The target is SdhE, a bacterial FAD assembly factor.

Target sequence: MESLSTFKKRLLYQSQHRGMREMDFLLGAFGERIQRMPRSELKEFEFLLSFSDQTLYSLFFDEGPLPEGVSKSLVKEVLTFKKM

Starting nanobody, numbered sequentially along the chain: EVQLLESGGGLVQPGGSLRLSCAASGRTFNIYVMGWFRQAPGKGREFVATIFLSDGSTYYGDSVKGRFTISRDNSKNTAYLQMNSLRAEDTAVYYCAALKLRPSVTLGVGVSIYWGQGTQVTVSS

Folding the sequences together gives this model.
């Protein structure tokens, strides 16, 4: 099983290196939050990151559908950068 | 509609400093985040810094942490990037970005993203 520290480093890297500037801005800036996330939330975030940039762009910026299995509360947290 | 106007780019020696500005105009209510990206020739885009306008919280890319400082002046709808201890690898076009909250049918809340035109920073010995 991947260590928590390694898991956080991998997810931070993936958030900051998607190659689409809109995703890198939004997900990259969210990366400081990753440091405070428990493993269960990190797994939810990992699942979110598994979707294509096109799917996530539509979700975040273009009224796209919430993909099955993606936490609505996590997406809102990402969009607002913080707890509500 | 929001427009972002960047200024402050230029040529600077290694070890030097520059201060970039990004002024937002237009329908600026509900802008809640401003930030900076950069893109060097032949390289991908890199996240630089972001600031949450309500409380001043900041986040930095690893390559600039400790050298760059983002700040804001809410009365002017302006974000600033103070760049210190500049290095050749900081040479890039720097883009300002802003996030504005909007209603969303899917989530109740969504965002719109706006980009500036870019300003060139060149660090050359």
């Amino acid at each position: 099983m991947e260590s928590l520290s390694t898991f956080k480093k991998r997810l931070l890297y993936q958030s900051q290196h998607r190659g689409m500037r809109e995703m890198d801005f939004l997900l990259g800036a969210f990366g400081e939050r990753i440091q405070r996330m428990p493993r269960s939330e990190l797994k939810e975030f990992e699942f979110l990151l598994s979707f294509s940039d096109q799917t996530l762009y539509s979700l975040f910026f273009d009224e796209g559908p919430l993909p099955e299995g993606v936490s609505k509360s996590l997406v809102k947290e990402v969009l607002t950068f913080k707890k509500m | 509609e929001v427009q972002l106007l960047e200024s402050g780019g230029g040529l600077v020696q290694p070890g030097g400093s520059l201060r970039l500005s990004c002024a937002a105009s237009g329908r600026t209510f509900n802008i809640y985040v401003m930030g900076w990206f950069r893109q060097a020739p032949g390289k991908g885009r890199e996240f630089v810094a972001t600031i949450f306008l309500s409380d001043g919280s900041t986040y930095y890319g690893d390559s600039v942490k400790g050298r760059f400082t983002i700040s804001r002046d809410n009365s002017k709808n302006t974000a600033y990037l103070q760049m210190n201890s500049l290095r050749a690898e900081d040479t890039a076009v720097y883009y300002c970005a802003a996030l504005k909250l909007r209603p969303s049918v899917t989530l109740g809340v969504g965002v719109s993203i706006y980009w500036g035109q870019g300003t060139q920073v060149t660090v050359s010995s």

Every structure and binding outcome here comes from computer prediction rather than measurement.

The first mutant combined Tyr32Glu and Gly35Pro in the nanobody's CDR1. Tyr32 had hydrogen-bonded to the target's Leu79 backbone and leaned on Thr80, while Gly35 only grazed the target's Phe25. The predicted change in binding was a decrease, so the starting design remained the reference. Glu32 found no steady partner, and Pro35 met Phe25 while the binder's Ala97 lost it. A charge may suit this largely nonpolar patch poorly, though proline could also have strained the backbone.

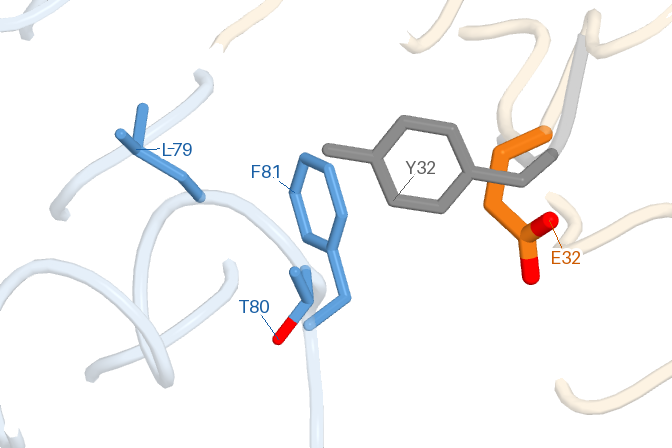
Tyr32Glu near the target's Leu79, Thr80 and Phe81, with the old side chain gray, the new one orange and target residues blue. Here and below, any dashes link polar atoms that lie close in one sampled model; the description keeps to bonds found in a majority of the models.

Gly110Lys and Ile113Val came next, in CDR3. Gly110 had brushed the target's Leu79, and Ile113 had rested against its Glu22, Phe25 and Phe61. This mutant, predicted to bind better, became the reference. Lys110 formed a salt bridge with the target's Glu63, Val113 let go of Phe25, and the neighboring Val111 gained a backbone hydrogen bond to the target's Phe60. Complementary charge and a resettled loop are both plausible explanations.

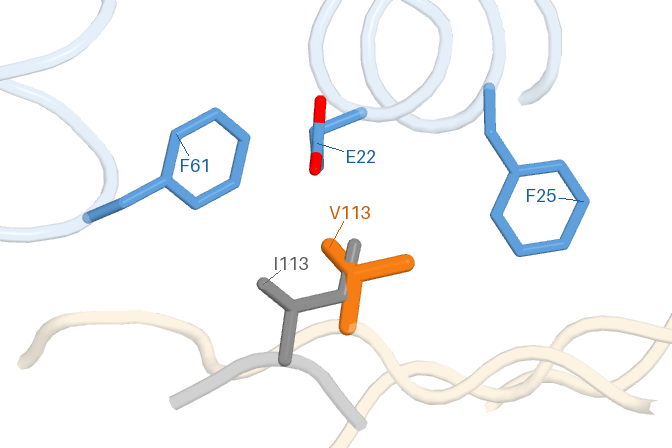
Ile113Val beside the target's Glu22, Phe25 and Phe61.

Ala98Phe and Val109Gln changed an alanine that skimmed the target's Phe25 and a valine lying against its Leu79 and Thr80. Following these mutations, the binder was predicted to bind far more weakly. Phe98 added no real contact, and Gln109 drew away from both partners. Losing a compact hydrophobic side chain may have hurt, as may crowding at the loop's base.

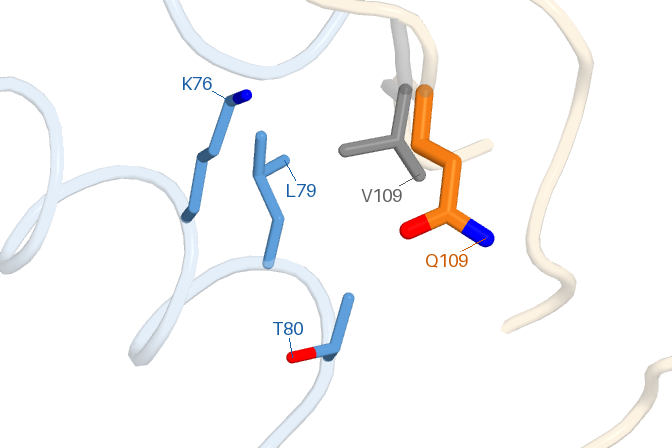
Val109Gln near the target's Lys76, Leu79 and Thr80.

Tyr59Met and Leu107Met introduced methionines into CDR2 and CDR3. Tyr59 had touched the target's Leu12, Gly31 and Glu32; Leu107 had touched its Lys72 and made a backbone hydrogen bond to Lys76. Predicted binding improved, and this became the reference. Met59 kept Gly31 and Glu32, while Met107 spread across the target's Leu59, Leu66, Lys72 and Val75. Flexible, unbranched side chains probably fitted these surfaces more comfortably.

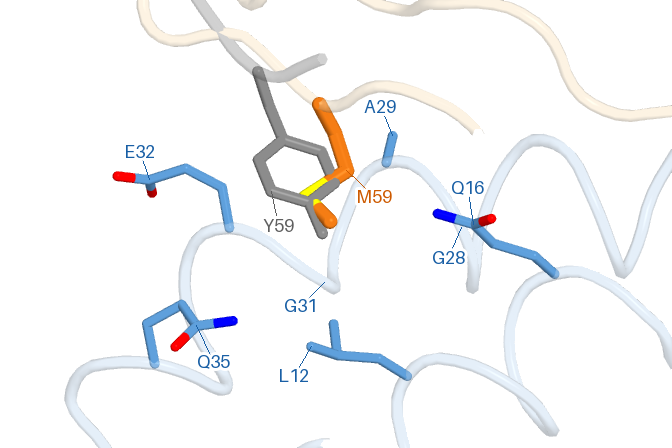
Tyr59Met amid the target's Leu12, Gln16, Gly31 and Glu32.

Gly35Arg and Pro103Ser altered residues at the fringes of the target's Phe25 and Glu63, respectively. The pair sharply impaired predicted binding, and the complex could not be modelled reliably. With no contacts to read, one can only suspect that arginine was too bulky for the glycine's place, or that the loop needed proline's stiffness.

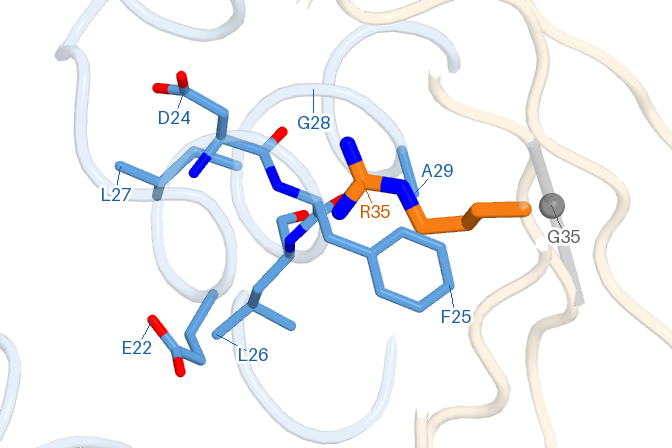
Gly35Arg overlaid on the earlier design's pose, near the target's Asp24, Phe25 and Leu26.

Tyr32Phe was paired with Leu101Ser in CDR3. In the reference, Tyr32 lay along the target's Leu79, Thr80 and Phe81, hydrogen-bonding to the Leu79 backbone, and Leu101 touched Thr80. Carrying both mutations, the nanobody was predicted to be a stronger binder and became the reference. Phe32 retained only Phe81, and Ser101 hardly reached the target. Elsewhere, the binder's Phe47 and Phe52 gained the target's Ala29 and Arg33, respectively. The tyrosine's hydrogen bond seemed dispensable, and trimming these side chains may have let the binder settle better.

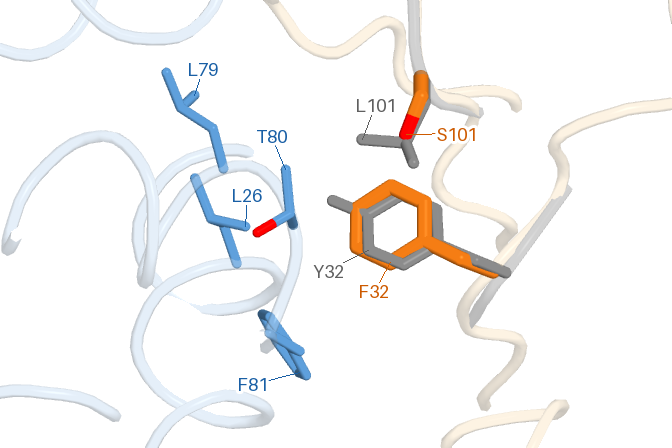
Tyr32Phe and Leu101Ser near the target's Leu26, Leu79, Thr80 and Phe81.

Phe32Leu and Ala98Glu replaced the ring against the target's Phe81 and the alanine skirting its Phe25. The computed result was a large decrease in binding. Leu32 still reached Phe81 and Glu98 stayed peripheral, but the binder's Phe47 lost the target's Gly28 and Ala29, and its Thr50 also lost Ala29. An unpartnered charge or the missing ring may have shifted the fit.

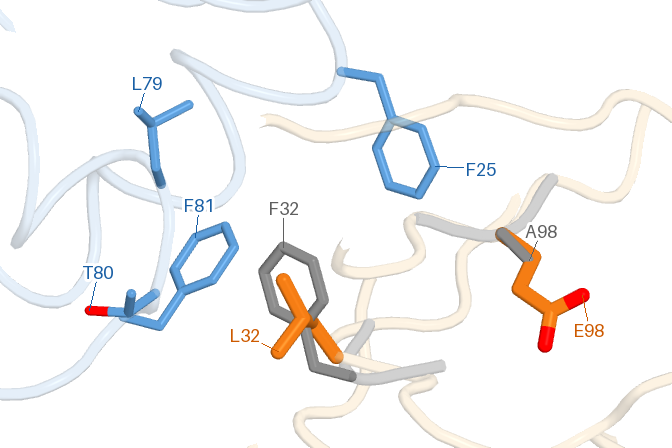
Phe32Leu and Ala98Glu with the target's Phe25, Leu79, Thr80 and Phe81.

Phe32Met swapped the same ring, alongside Ala97Glu, where the alanine had sat against the target's Phe25. This mutant was dropped, with far worse predicted binding. Met32 kept Phe81 and Glu97 gained a salt bridge to the target's Arg21, yet the binder's Phe47 and Phe52 lost their hold on the target's Gly28, Ala29 and Arg33. The bridge perhaps could not repay the cost of burying a carboxylate beside an aromatic ring.

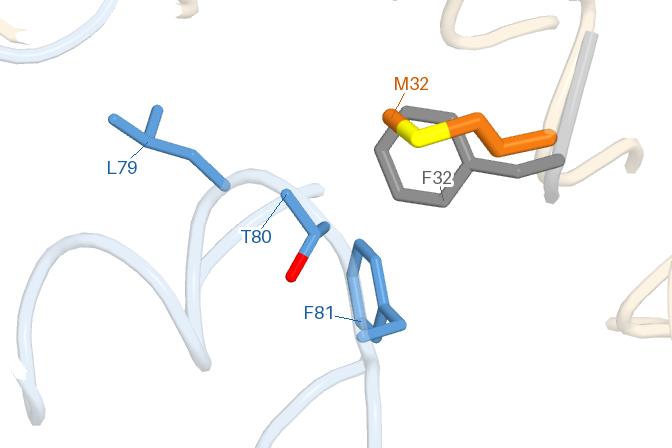
Phe32Met near the target's Leu79, Thr80 and Phe81.

Thr50Phe in CDR2 and Leu99Trp in CDR3 enlarged residues that both touched the target's Phe25, with Thr50 also meeting Ala29 and Leu99 meeting Leu26. Afterward, the nanobody was expected to bind much more weakly. No trustworthy binding arrangement emerged, probably because this snug region lacked room for one or both rings.

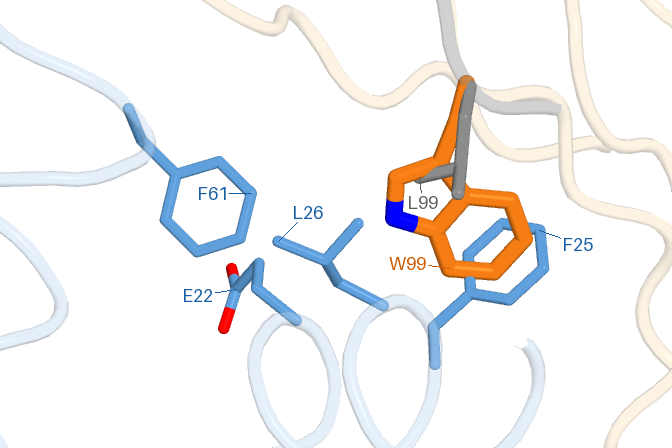
Leu99Trp superimposed on the earlier pose, with the target's Glu22, Phe25, Leu26 and Phe61.

Thr58His in CDR2 and Ser101Val changed residues only faintly in contact with the target's Glu32 and Leu79, respectively. Modelled binding deteriorated. Both replacements remained marginal, and the binder's Phe52 lost the target's Arg33. The contacts offered little further explanation.

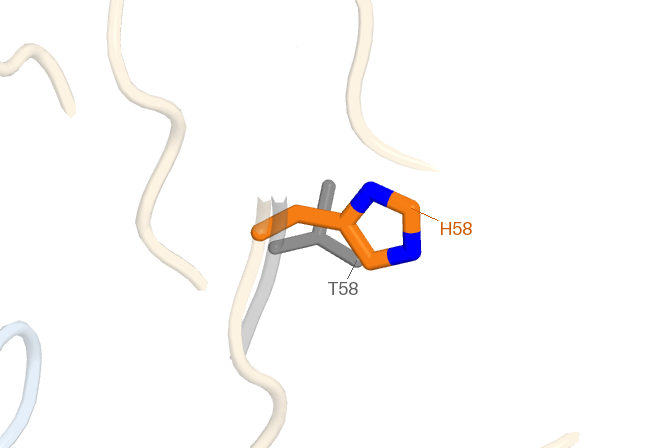
Thr58His, with no target residue close enough to draw.

Ser101Lys and Pro103Asp put charges at CDR3 positions bordering the target's Leu79 and Glu63. Together they impaired predicted binding. Lys101 hydrogen-bonded to the target's Thr80 backbone but came close to its Lys82, while Asp103 remained at the edge of Glu63. Repulsion between like charges may have outweighed the new bond.

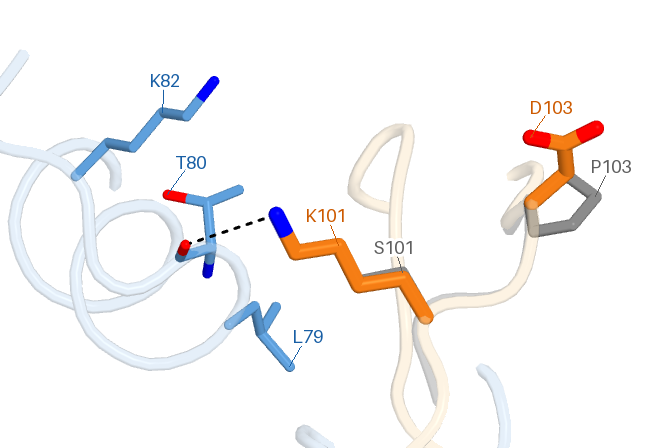
Ser101Lys and Pro103Asp, shown with the target's Leu79, Thr80 and Lys82.

Met59Tyr and Met107Leu restored the original residues. Met59 had covered the target's Gly31 and Glu32, and Met107 its Leu59, Leu66, Lys72, Val75 and Lys76. Carrying these reversions, the nanobody was predicted to be a far weaker binder than the reference. Tyr59 hydrogen-bonded to the target's Gln16, but the binder's Tyr60 lost its own backbone bond there. Leu107 retained just Lys72 and a backbone bond to Lys76. At least one methionine therefore seemed important.

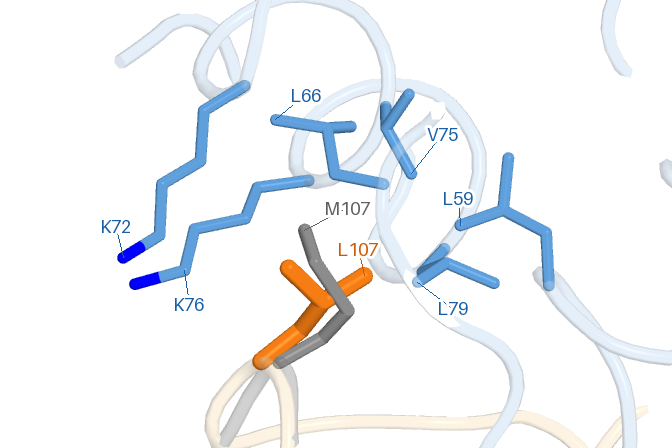
Met107Leu among the target's Leu59, Leu66, Lys72, Val75 and Lys76.

Ser57Leu in CDR2 and Ser104Asp in CDR3 replaced serines that hydrogen-bonded to the target's Arg33 and Glu63, respectively; Ser57 also touched its Glu32. The predicted change was a steep decrease in binding. Both bonds vanished, as did the backbone bond from the binder's Val105 to Glu63. Leucine has no hydroxyl to offer, and Asp104 probably repelled the nearby glutamate.

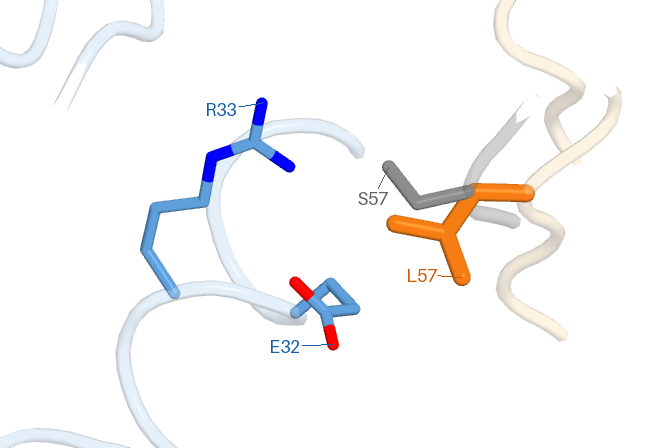
Ser57Leu beside the target's Glu32 and Arg33.

Phe32Ser and Val105Ile altered the ring against the target's Phe81 and a CDR3 residue whose backbone bonded to its Glu63. This mutant was set aside, with worse predicted binding. Both contacts survived, and CDR2 picked up the target's Lys83, but the binder's Phe47 and Thr50 slipped off the target's Ala29. Phe47 had slipped whenever Phe32 was replaced, suggesting that the ring helped position the binder.

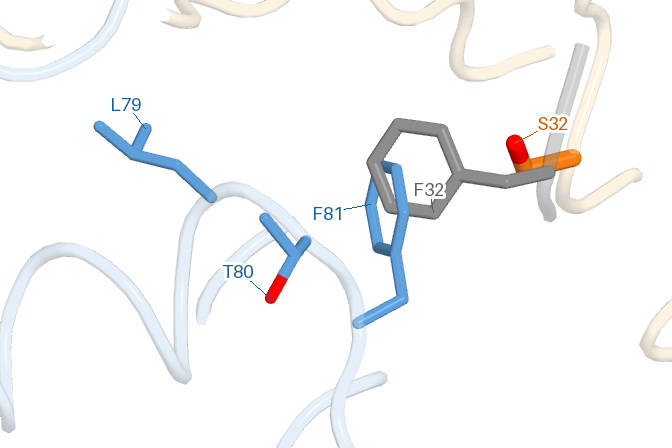
Phe32Ser near the target's Leu79, Thr80 and Phe81.

Val105Thr changed that same backbone partner of the target's Glu63, while Met107Leu again removed the methionine spanning its Leu59, Leu66 and neighbors. Following these mutations, the binder was predicted to bind about as strongly as before, and the reference stayed. Thr105 added a hydrogen bond to Glu63, while Leu107 kept only the target's Lys72. Either gain and loss cancelled, or position 59 had mattered more in the double reversion.

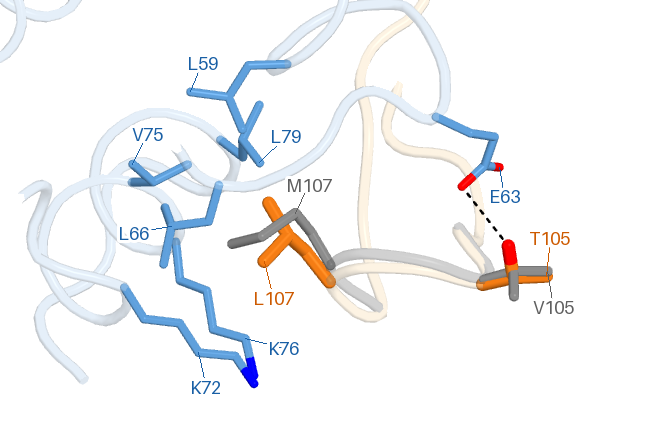
Met107Leu and Val105Thr with the target's Leu59, Glu63, Leu66 and Lys72.

Leu99Phe and Ser104Arg replaced the leucine against the target's Phe25 and Leu26 and the serine bonded to its Glu63. Predicted binding deteriorated greatly, and no dependable complex was obtained. Arginine might complement Glu63 in charge, but either larger side chain could have overcrowded its site.

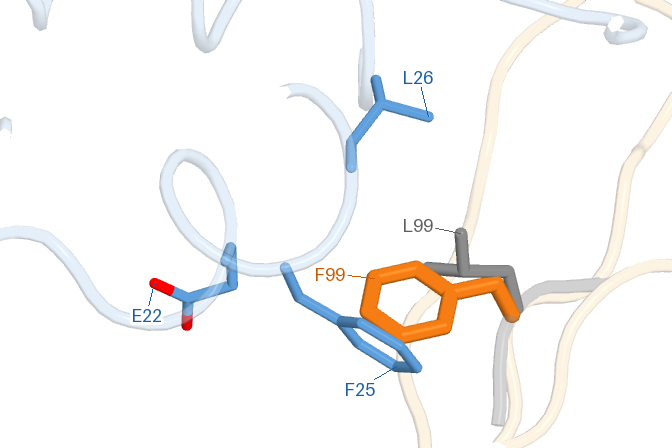
Leu99Phe placed on the earlier pose, near the target's Glu22, Phe25 and Leu26.

The best design overall carried Tyr32Phe, Tyr59Met, Leu101Ser, Leu107Met, Gly110Lys and Ile113Val. It had a confidently modelled interface and far better predicted binding than the start.

Final sequence: EVQLLESGGGLVQPGGSLRLSCAASGRTFNIFVMGWFRQAPGKGREFVATIFLSDGSTMYGDSVKGRFTISRDNSKNTAYLQMNSLRAEDTAVYYCAALKSRPSVTMGVKVSVYWGQGTQVTVSS

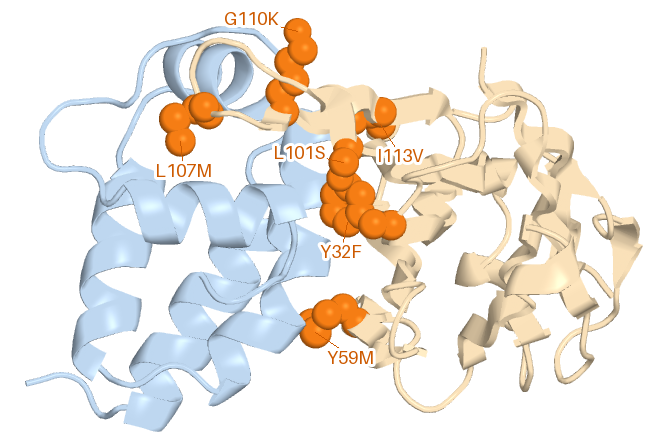
The final complex, with the target pale blue, the binder pale orange and side chains differing from the start as orange spheres.

Although mutations always came in pairs, leaving individual credit uncertain, the predictions favor a close, largely hydrophobic fit around SdhE's Phe25. The binder supplied it with Phe37 and the modestly sized Val33, Thr50, Ala97, Leu99 and Val113. They also favor phenylalanine at binder position 32 against the target's Phe81, methionine at 59 over its Gly31 and Glu32, and valine at 109 against its Leu79 and Thr80. Methionine at 107 covered the target's Leu59 and Leu66, though leucine was tolerated alongside Thr105.

On the polar side, the predictions favor hydrogen-bond donors and positive charge around the target's Glu63, from binder Ser104, Thr106, Lys110 and the loop backbone. The target's Arg33 was matched by binder Asp55 and Ser57. The changes to avoid are added bulk or charge near the target's Phe25, acids facing its Glu63, and positive charge beside its Lys82.